Side-chain substitutions in a nanobody against a Micromonospora DUF952 protein

Target, a DUF952 domain-containing protein from Micromonospora (possibly one domain of it): MKLYHFTCSDAARLIERCGHLLPYPQVQLDGRKLVWFTDLEAPNRATLGLTSIRLHCDRMEYRVTVDVDAIRWVQYARQFTGRDRRRALSLNEAPGALPLHWLVLAEPVPVIAVERAR

Starting nanobody, numbered sequentially along the chain: QVQLQESGGGLVQAGGSLRLSCAASGSILGIFLMDWDRQAPGKQRELVATIIVYLDTKYADSVKGRFTISRDNAKNTVYLQMNSLKPEDTAVYYCNAFIIDEDRNLRNYWGQGTQVTVSS

Backbone model:
């Protein structure tokens, strides 16, 4: 299915260089390495959970398109217990987030397009 | 902040070997890609070798079989082993890296360069 990843210019340059979305370490998930997607073509920052004031760039600058089968985040998160479960649930609680639209993979993903969003 | 520092350059005779290092320091969560580029006087910068996390290494045709890029994740360091050196390998060698910091910001960084001189 077609899925989308939203990011900023330095990450877009990396993706263009290697042709892939690469898994990022997830500090909230004990360093698990994931690629994140949405099935929404035109989300807003809150819908993606991209509201941290520590971000140095607007991650809505670029839209990356892939065509893959990915795991729904809410399904992937069922594996977590104890502390890891509480951390995973905290990701879902960002104001305005739509976690039902989040998908993940734990491997490099080939990219079909990198486009400036807007 | 993240800093890159190249080392291991110098003067060597043709047929000799050198090992370059590119050490990343600072607030580092991960390193996704490291390049070695080189630039000889009066010439355009040339990509020499690339190491990408999860993916295969890549080399310029002019160095295949002689140069090997490798990494030590514990030290946040990438190496370029240069064997069978030729006078045409004389250049300033630069490392370049895409690094994610602890705030999950991805940025591109360049080192200052290290001189490699291969004499006949």

All structures and outcomes here are model predictions, and none has been checked by experiment.

1. The first candidate combines nanobody substitutions Leu55Asn in CDR2 and Leu106Val in CDR3, and is predicted to be neutral. Asn55 gives up the leucine's contact with target His20, while Val106 keeps target Ala11 and trades Leu14 for Tyr24. The nanobody's Tyr54 also loses its hold on target Leu22 and Pro23. The contacts do not explain why these losses cost so little. The starting design remains the running best.

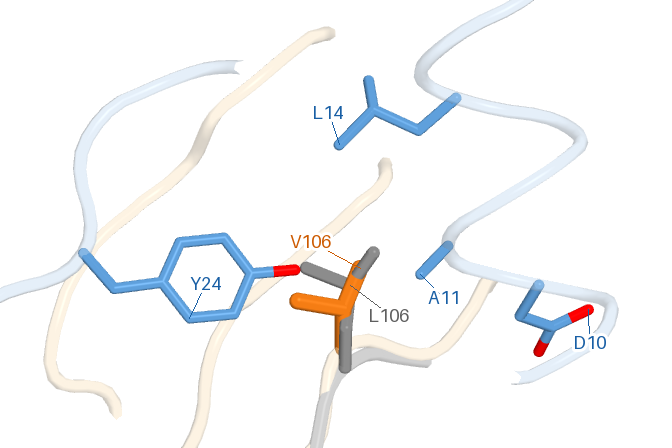
Leu106Val near target Asp10, Ala11, Leu14 and Tyr24, with the old side chain gray, the new one orange and target residues blue. These views use one predicted model apiece and draw its polar contacts as dashes; the discussion ignores those that don't recur across predictions.

2. With Leu29Ile, Phe32Pro, Tyr54Asp and Leu106Ile together, predicted affinity decreases. In CDR1, Ile29 loses target Val27 and only grazes Pro25, and Pro32 no longer reaches target Leu22. In CDR2, Tyr54 lies against target Leu22, Pro23 and Pro108 and hydrogen-bonds to the Pro23 backbone, whereas aspartate merely brushes Pro108. Ile106 adds target Tyr24. Lost nonpolar packing is a plausible cause, but no single substitution can be blamed, and all are dropped.

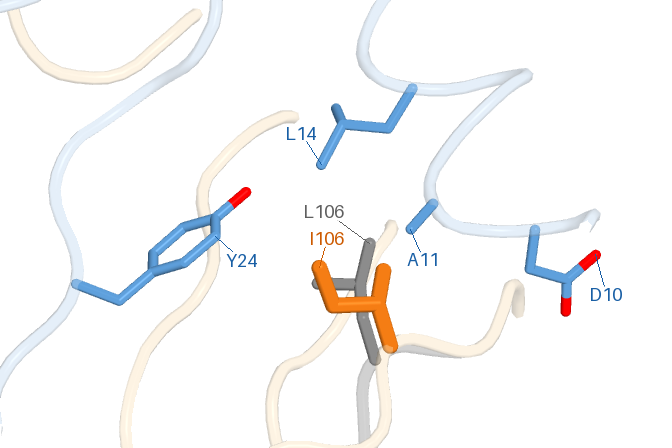
Leu106Ile beside target Asp10, Ala11, Leu14 and Tyr24.

3. Val53Ala in CDR2 plus Asn108Gln in CDR3 is predicted to be beneficial. Position 53 has only marginal contact with target Leu22 either way. Gln108 keeps its backbone hydrogen bond to target Asp10 and gains a hydrogen bond to Arg13, perhaps because its amide reaches one carbon further. The nanobody's Asn105 loses a bond to the target His56 backbone. The two substitutions are not tested apart, and both enter the running best.

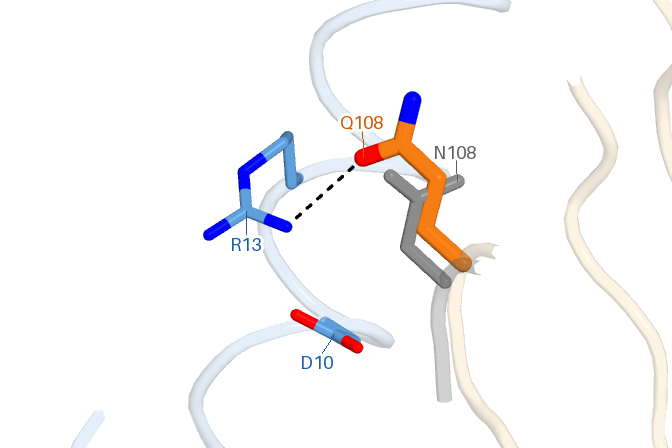
Asn108Gln with target Asp10 and Arg13.

4. Phe32Met, alone in CDR1, is predicted to stabilize the complex. Methionine touches the same target residues as phenylalanine: Leu14, Leu22 and Tyr24. A flexible chain may fit this hydrophobic patch better than a rigid ring and let its neighbors settle. Consistent with that, nanobody Leu29 now meets target Val27, nanobody Tyr54 reaches target Lys33, and nanobody Asn105 bonds to the target Arg54 backbone. Met32 is carried forward.

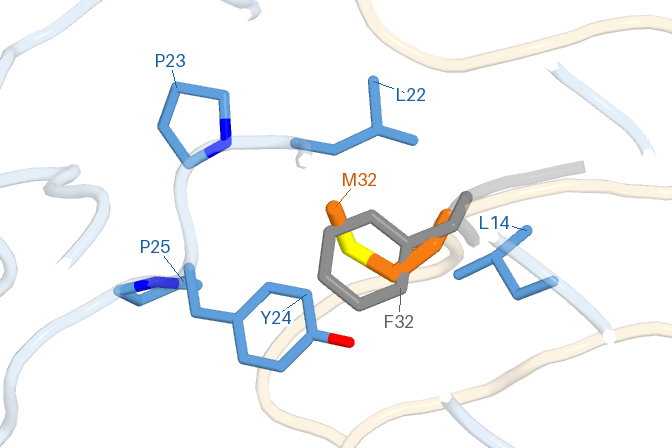
Phe32Met among target Leu14, Leu22, Pro23, Tyr24 and Pro25.

5. Tyr54Leu on its own is predicted to be deleterious. Leucine still rests against target Pro23 and Pro108 but loses Leu22, Lys33 and the hydrogen bond to the Pro23 backbone. New contacts from nanobody Thr50 to target Arg17 and from nanobody Ile52 to target Leu22 do not make up the difference. Hydrophobicity alone seems insufficient where tyrosine offers both a broad ring and a hydroxyl, so Tyr54 stays.

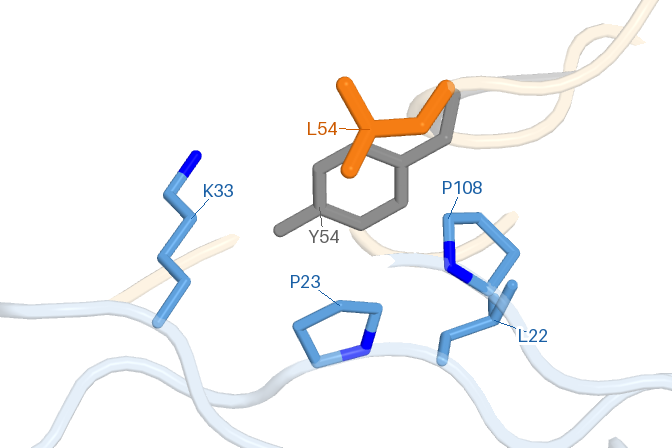
Tyr54Leu facing target Leu22, Pro23, Lys33 and Pro108.

6. For Ala53Met, Tyr54Glu, Leu106Ser and Arg107Thr, predicted affinity decreases sharply. Glu54 forms a salt bridge with target Lys33 but forfeits the tyrosine's packing and hydrogen bond. Ser106 keeps target Ala11 without Leu14, Thr107 exchanges the arginine's contact with target His56 for a faint one with Asp10, and Met53 finds no lasting partner. One ion pair apparently cannot repay losses across CDR2 and CDR3. The set is discarded.

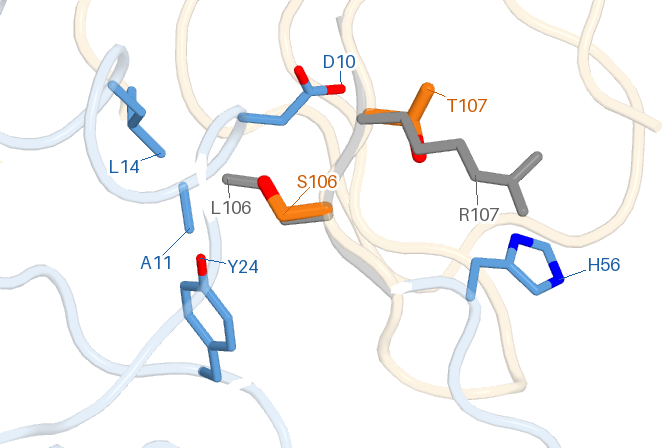
Leu106Ser and Arg107Thr near target Asp10, Ala11, Leu14, Tyr24 and His56.

7. Glu102Leu in CDR3 leaves predicted affinity essentially unchanged. Both side chains only skim target Val27, so replacing a charge with a hydrophobic group probably buries little surface. A hydrogen bond appears between nanobody Thr50 and target Arg17 without evident benefit. The running best keeps Glu102.

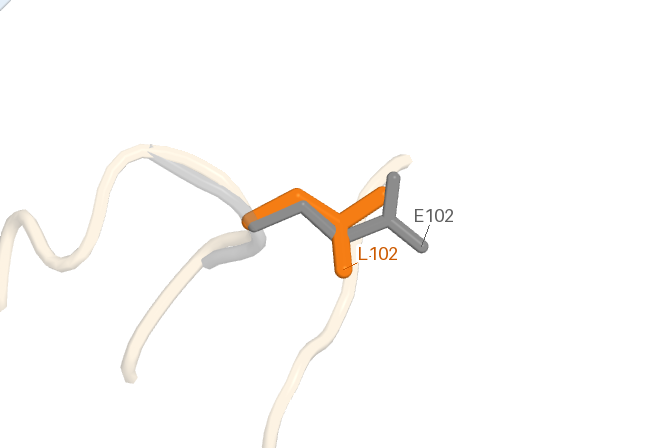
Glu102Leu, with no target residue close enough to draw.

8. Asp56Pro in CDR2 is predicted to be neutral. Neither residue makes lasting contact with the target, and the loop appears to tolerate both the lost charge and proline's restricted backbone. The substitution is not adopted.

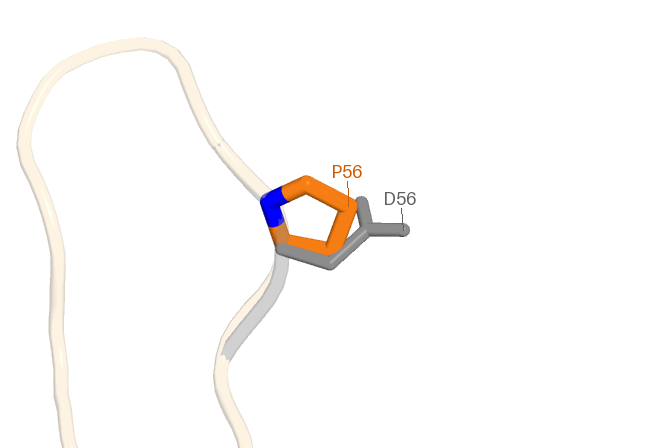
Asp56Pro, with no target residue in drawing range.

9. Pairing Leu33Trp with Tyr54Ile is predicted to destabilize the complex severely. No reliable binding arrangement emerges, so the new contacts cannot be described. Tryptophan may be too bulky for the leucine's place against target Leu14 and Arg17, and isoleucine lacks the tyrosine's ring and hydroxyl. Either or both could be responsible, and neither is kept.

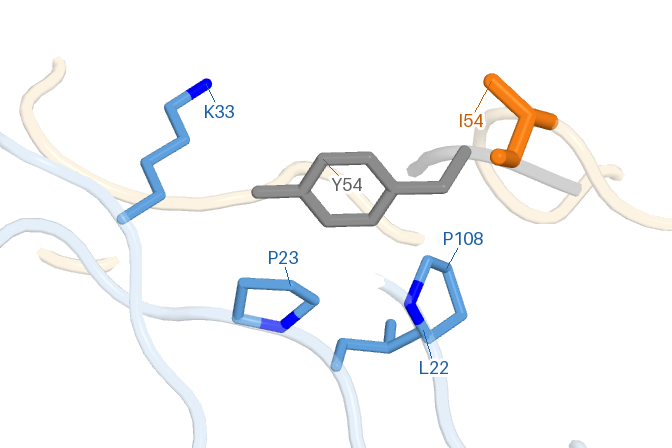
Tyr54Ile shown with target Leu22, Pro23, Lys33 and Pro108.

10. The combination of Leu33Met, Asp35Glu, Ala53Phe and Glu102Ala is predicted to be deleterious. Locally little changes: Met33 still meets target Leu14 and Arg17, Glu35 preserves the salt bridge to Arg17, Phe53 grazes Leu22, and Ala102 loses only a faint contact with Val27. However, nanobody Tyr54 loses target Leu22 and its bond to the Pro23 backbone. The longer side chains may shift CDR2, though similar losses are tolerated in candidate 1. The running best stands.

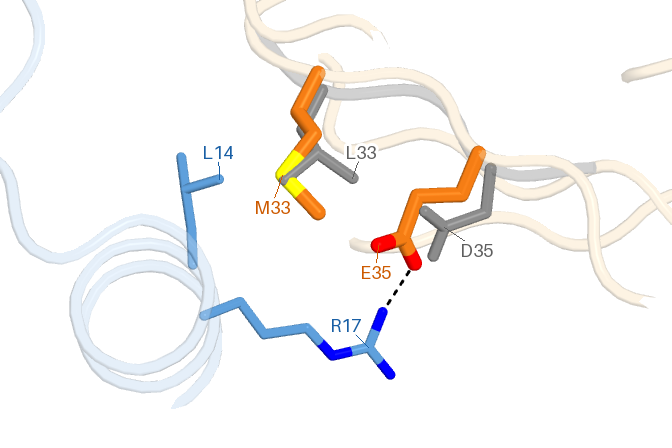
Leu33Met and Asp35Glu beside target Leu14 and Arg17.

11. Thr50Val with Leu106Ala has a neutral predicted effect. Position 50 in CDR2 is only loosely in touch with target Arg17 before and after, and Ala106 retains target Ala11 while losing Leu14. CDR3 contacts are redistributed: Asn105 loses its hydrogen bonds to target Arg54 and His56, while Asp103 gains bonds to target His56 and Arg59. That exchange may offset the lost packing. Neither substitution is retained.

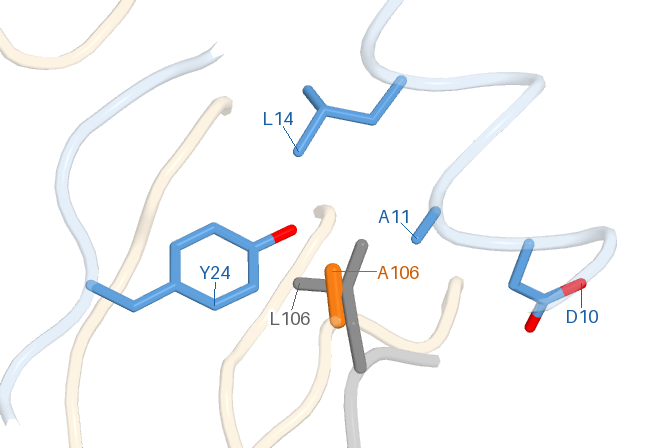
Leu106Ala near target Asp10, Ala11, Leu14 and Tyr24.

12. Ile28Val in CDR1 is predicted to make no real difference. Neither side chain engages the target consistently, so trimming one carbon presumably removes nothing from the interface. The running best keeps Ile28.

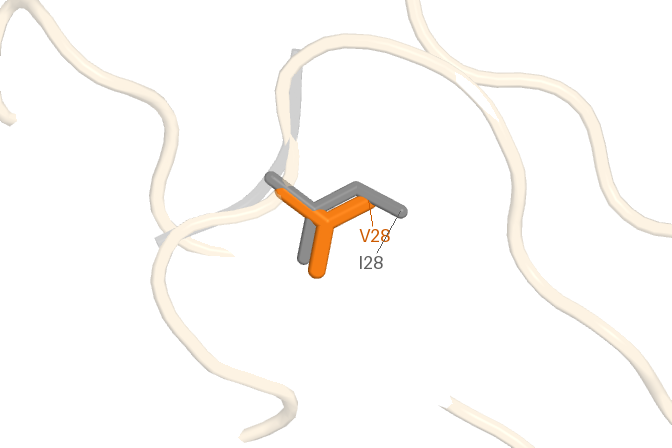
Ile28Val, with no target residue near enough to show.

13. With Leu33Ser alone, predicted affinity decreases. The small, polar serine hardly reaches target Leu14 and Arg17, both of which leucine lies against. Nanobody Leu106 also loses target Leu14, and nanobody Tyr54 loses target Lys33, although nanobody Leu55 gains target Cys18. Leucine probably fills a space that supports the surrounding interface, and it stays.

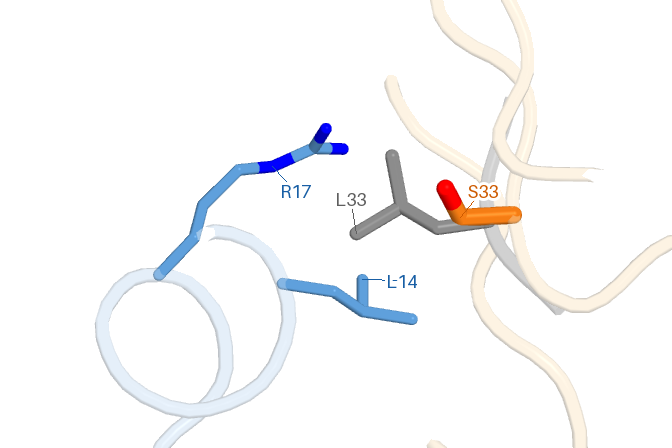
Leu33Ser opposite target Leu14 and Arg17.

14. Tyr54Leu together with Asp103Ser is predicted to destabilize the complex. Leu54 again retains only target Pro23 and Pro108, and in CDR3 serine gives up the aspartate's contact with target Arg54. Since Tyr54Leu is unfavorable by itself, this says little about position 103. Both are set aside.

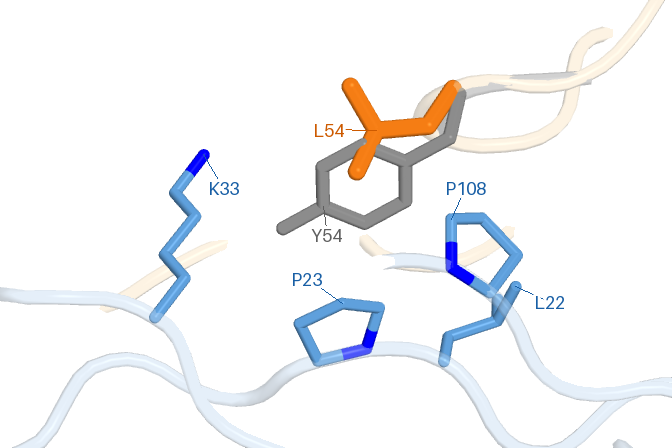
Tyr54Leu with target Leu22, Pro23, Lys33 and Pro108.

15. Leu55Phe, Phe98Val, Ile100Ser and Asp103Asn are jointly predicted to be deleterious. Phe55 keeps target His20 and Leu22 and swaps Pro108 for Cys18, while Ser100 and Asn103 keep target Tyr24 and Arg54, respectively. In CDR3, Val98 loses the ring's contact with target Arg13 and scarcely meets Leu14, which nanobody Met32 and Leu106 also lose. Poorer burial of Leu14 is a likely contributor, though it is not isolated. The running best is unchanged.

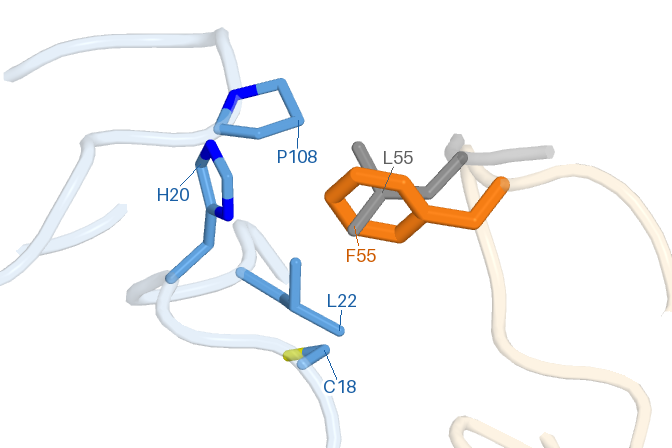
Leu55Phe among target Cys18, His20, Leu22 and Pro108.

16. With Ile28Val, Gly30Asp, Glu102Leu and Arg104Gly, predicted affinity increases. In CDR1, Asp30 rests against target Pro25 and forms a salt bridge with Lys33, where glycine had no lasting contact. Gly104 preserves the hydrogen bond to target Arg59, which uses the nanobody's backbone, and removing an arginine near that positive charge may ease repulsion. Nanobody Ile100 gains target Pro25, while nanobody Leu29 and Tyr54 lose target Val27 and Lys33, respectively. Val28 and Leu102 remain peripheral and are each neutral alone, which points toward Asp30, Gly104 or the combination. All four are kept.

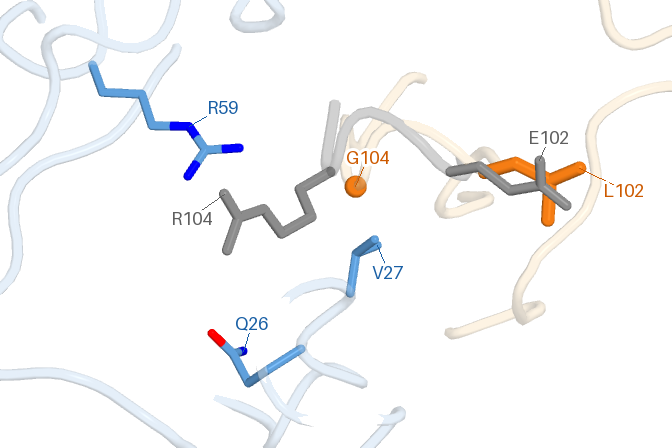
Arg104Gly and Glu102Leu near target Gln26, Val27 and Arg59.

The best design overall carries Ile28Val, Gly30Asp, Phe32Met, Val53Ala, Glu102Leu, Arg104Gly and Asn108Gln. It has a confidently modelled interface and is predicted to be a large improvement on the start.

Final nanobody: QVQLQESGGGLVQAGGSLRLSCAASGSVLDIMLMDWDRQAPGKQRELVATIIAYLDTKYADSVKGRFTISRDNAKNTVYLQMNSLKPEDTAVYYCNAFIIDLDGNLRQYWGQGTQVTVSS

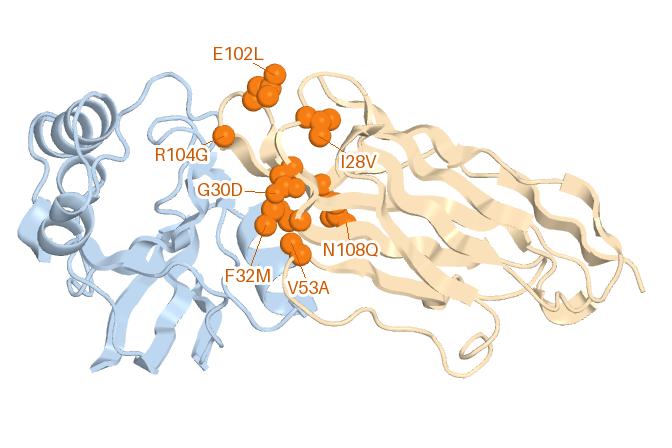
The final complex, with the target pale blue, the nanobody pale orange and side chains that differ from the start as orange spheres.

The predictions favor a binder that covers target Leu14, Leu22, Pro23, Tyr24 and Pro25 with well-fitted hydrophobic side chains. The clearest evidence is for nanobody Met32 over phenylalanine, Leu33 over serine, and Tyr54, whose ring and hydroxyl suit the target surface around Pro23. Phe98 against target Leu14 also looks worth keeping, on less direct evidence.

Around that core, the favored design pairs acids with target bases, Asp35 with Arg17 and Asp30 with Lys33, and uses the amides of Asn105 and Gln108 to bond to target His56 and Arg13. None of these is tested singly. Nanobody positions 28, 56 and 102 tolerate the single changes tried, and 106 can shrink in some combinations. The predictions argue against replacing Tyr54 with an aliphatic or acidic residue, against shrinking Leu33 to serine and, less certainly, against enlarging it.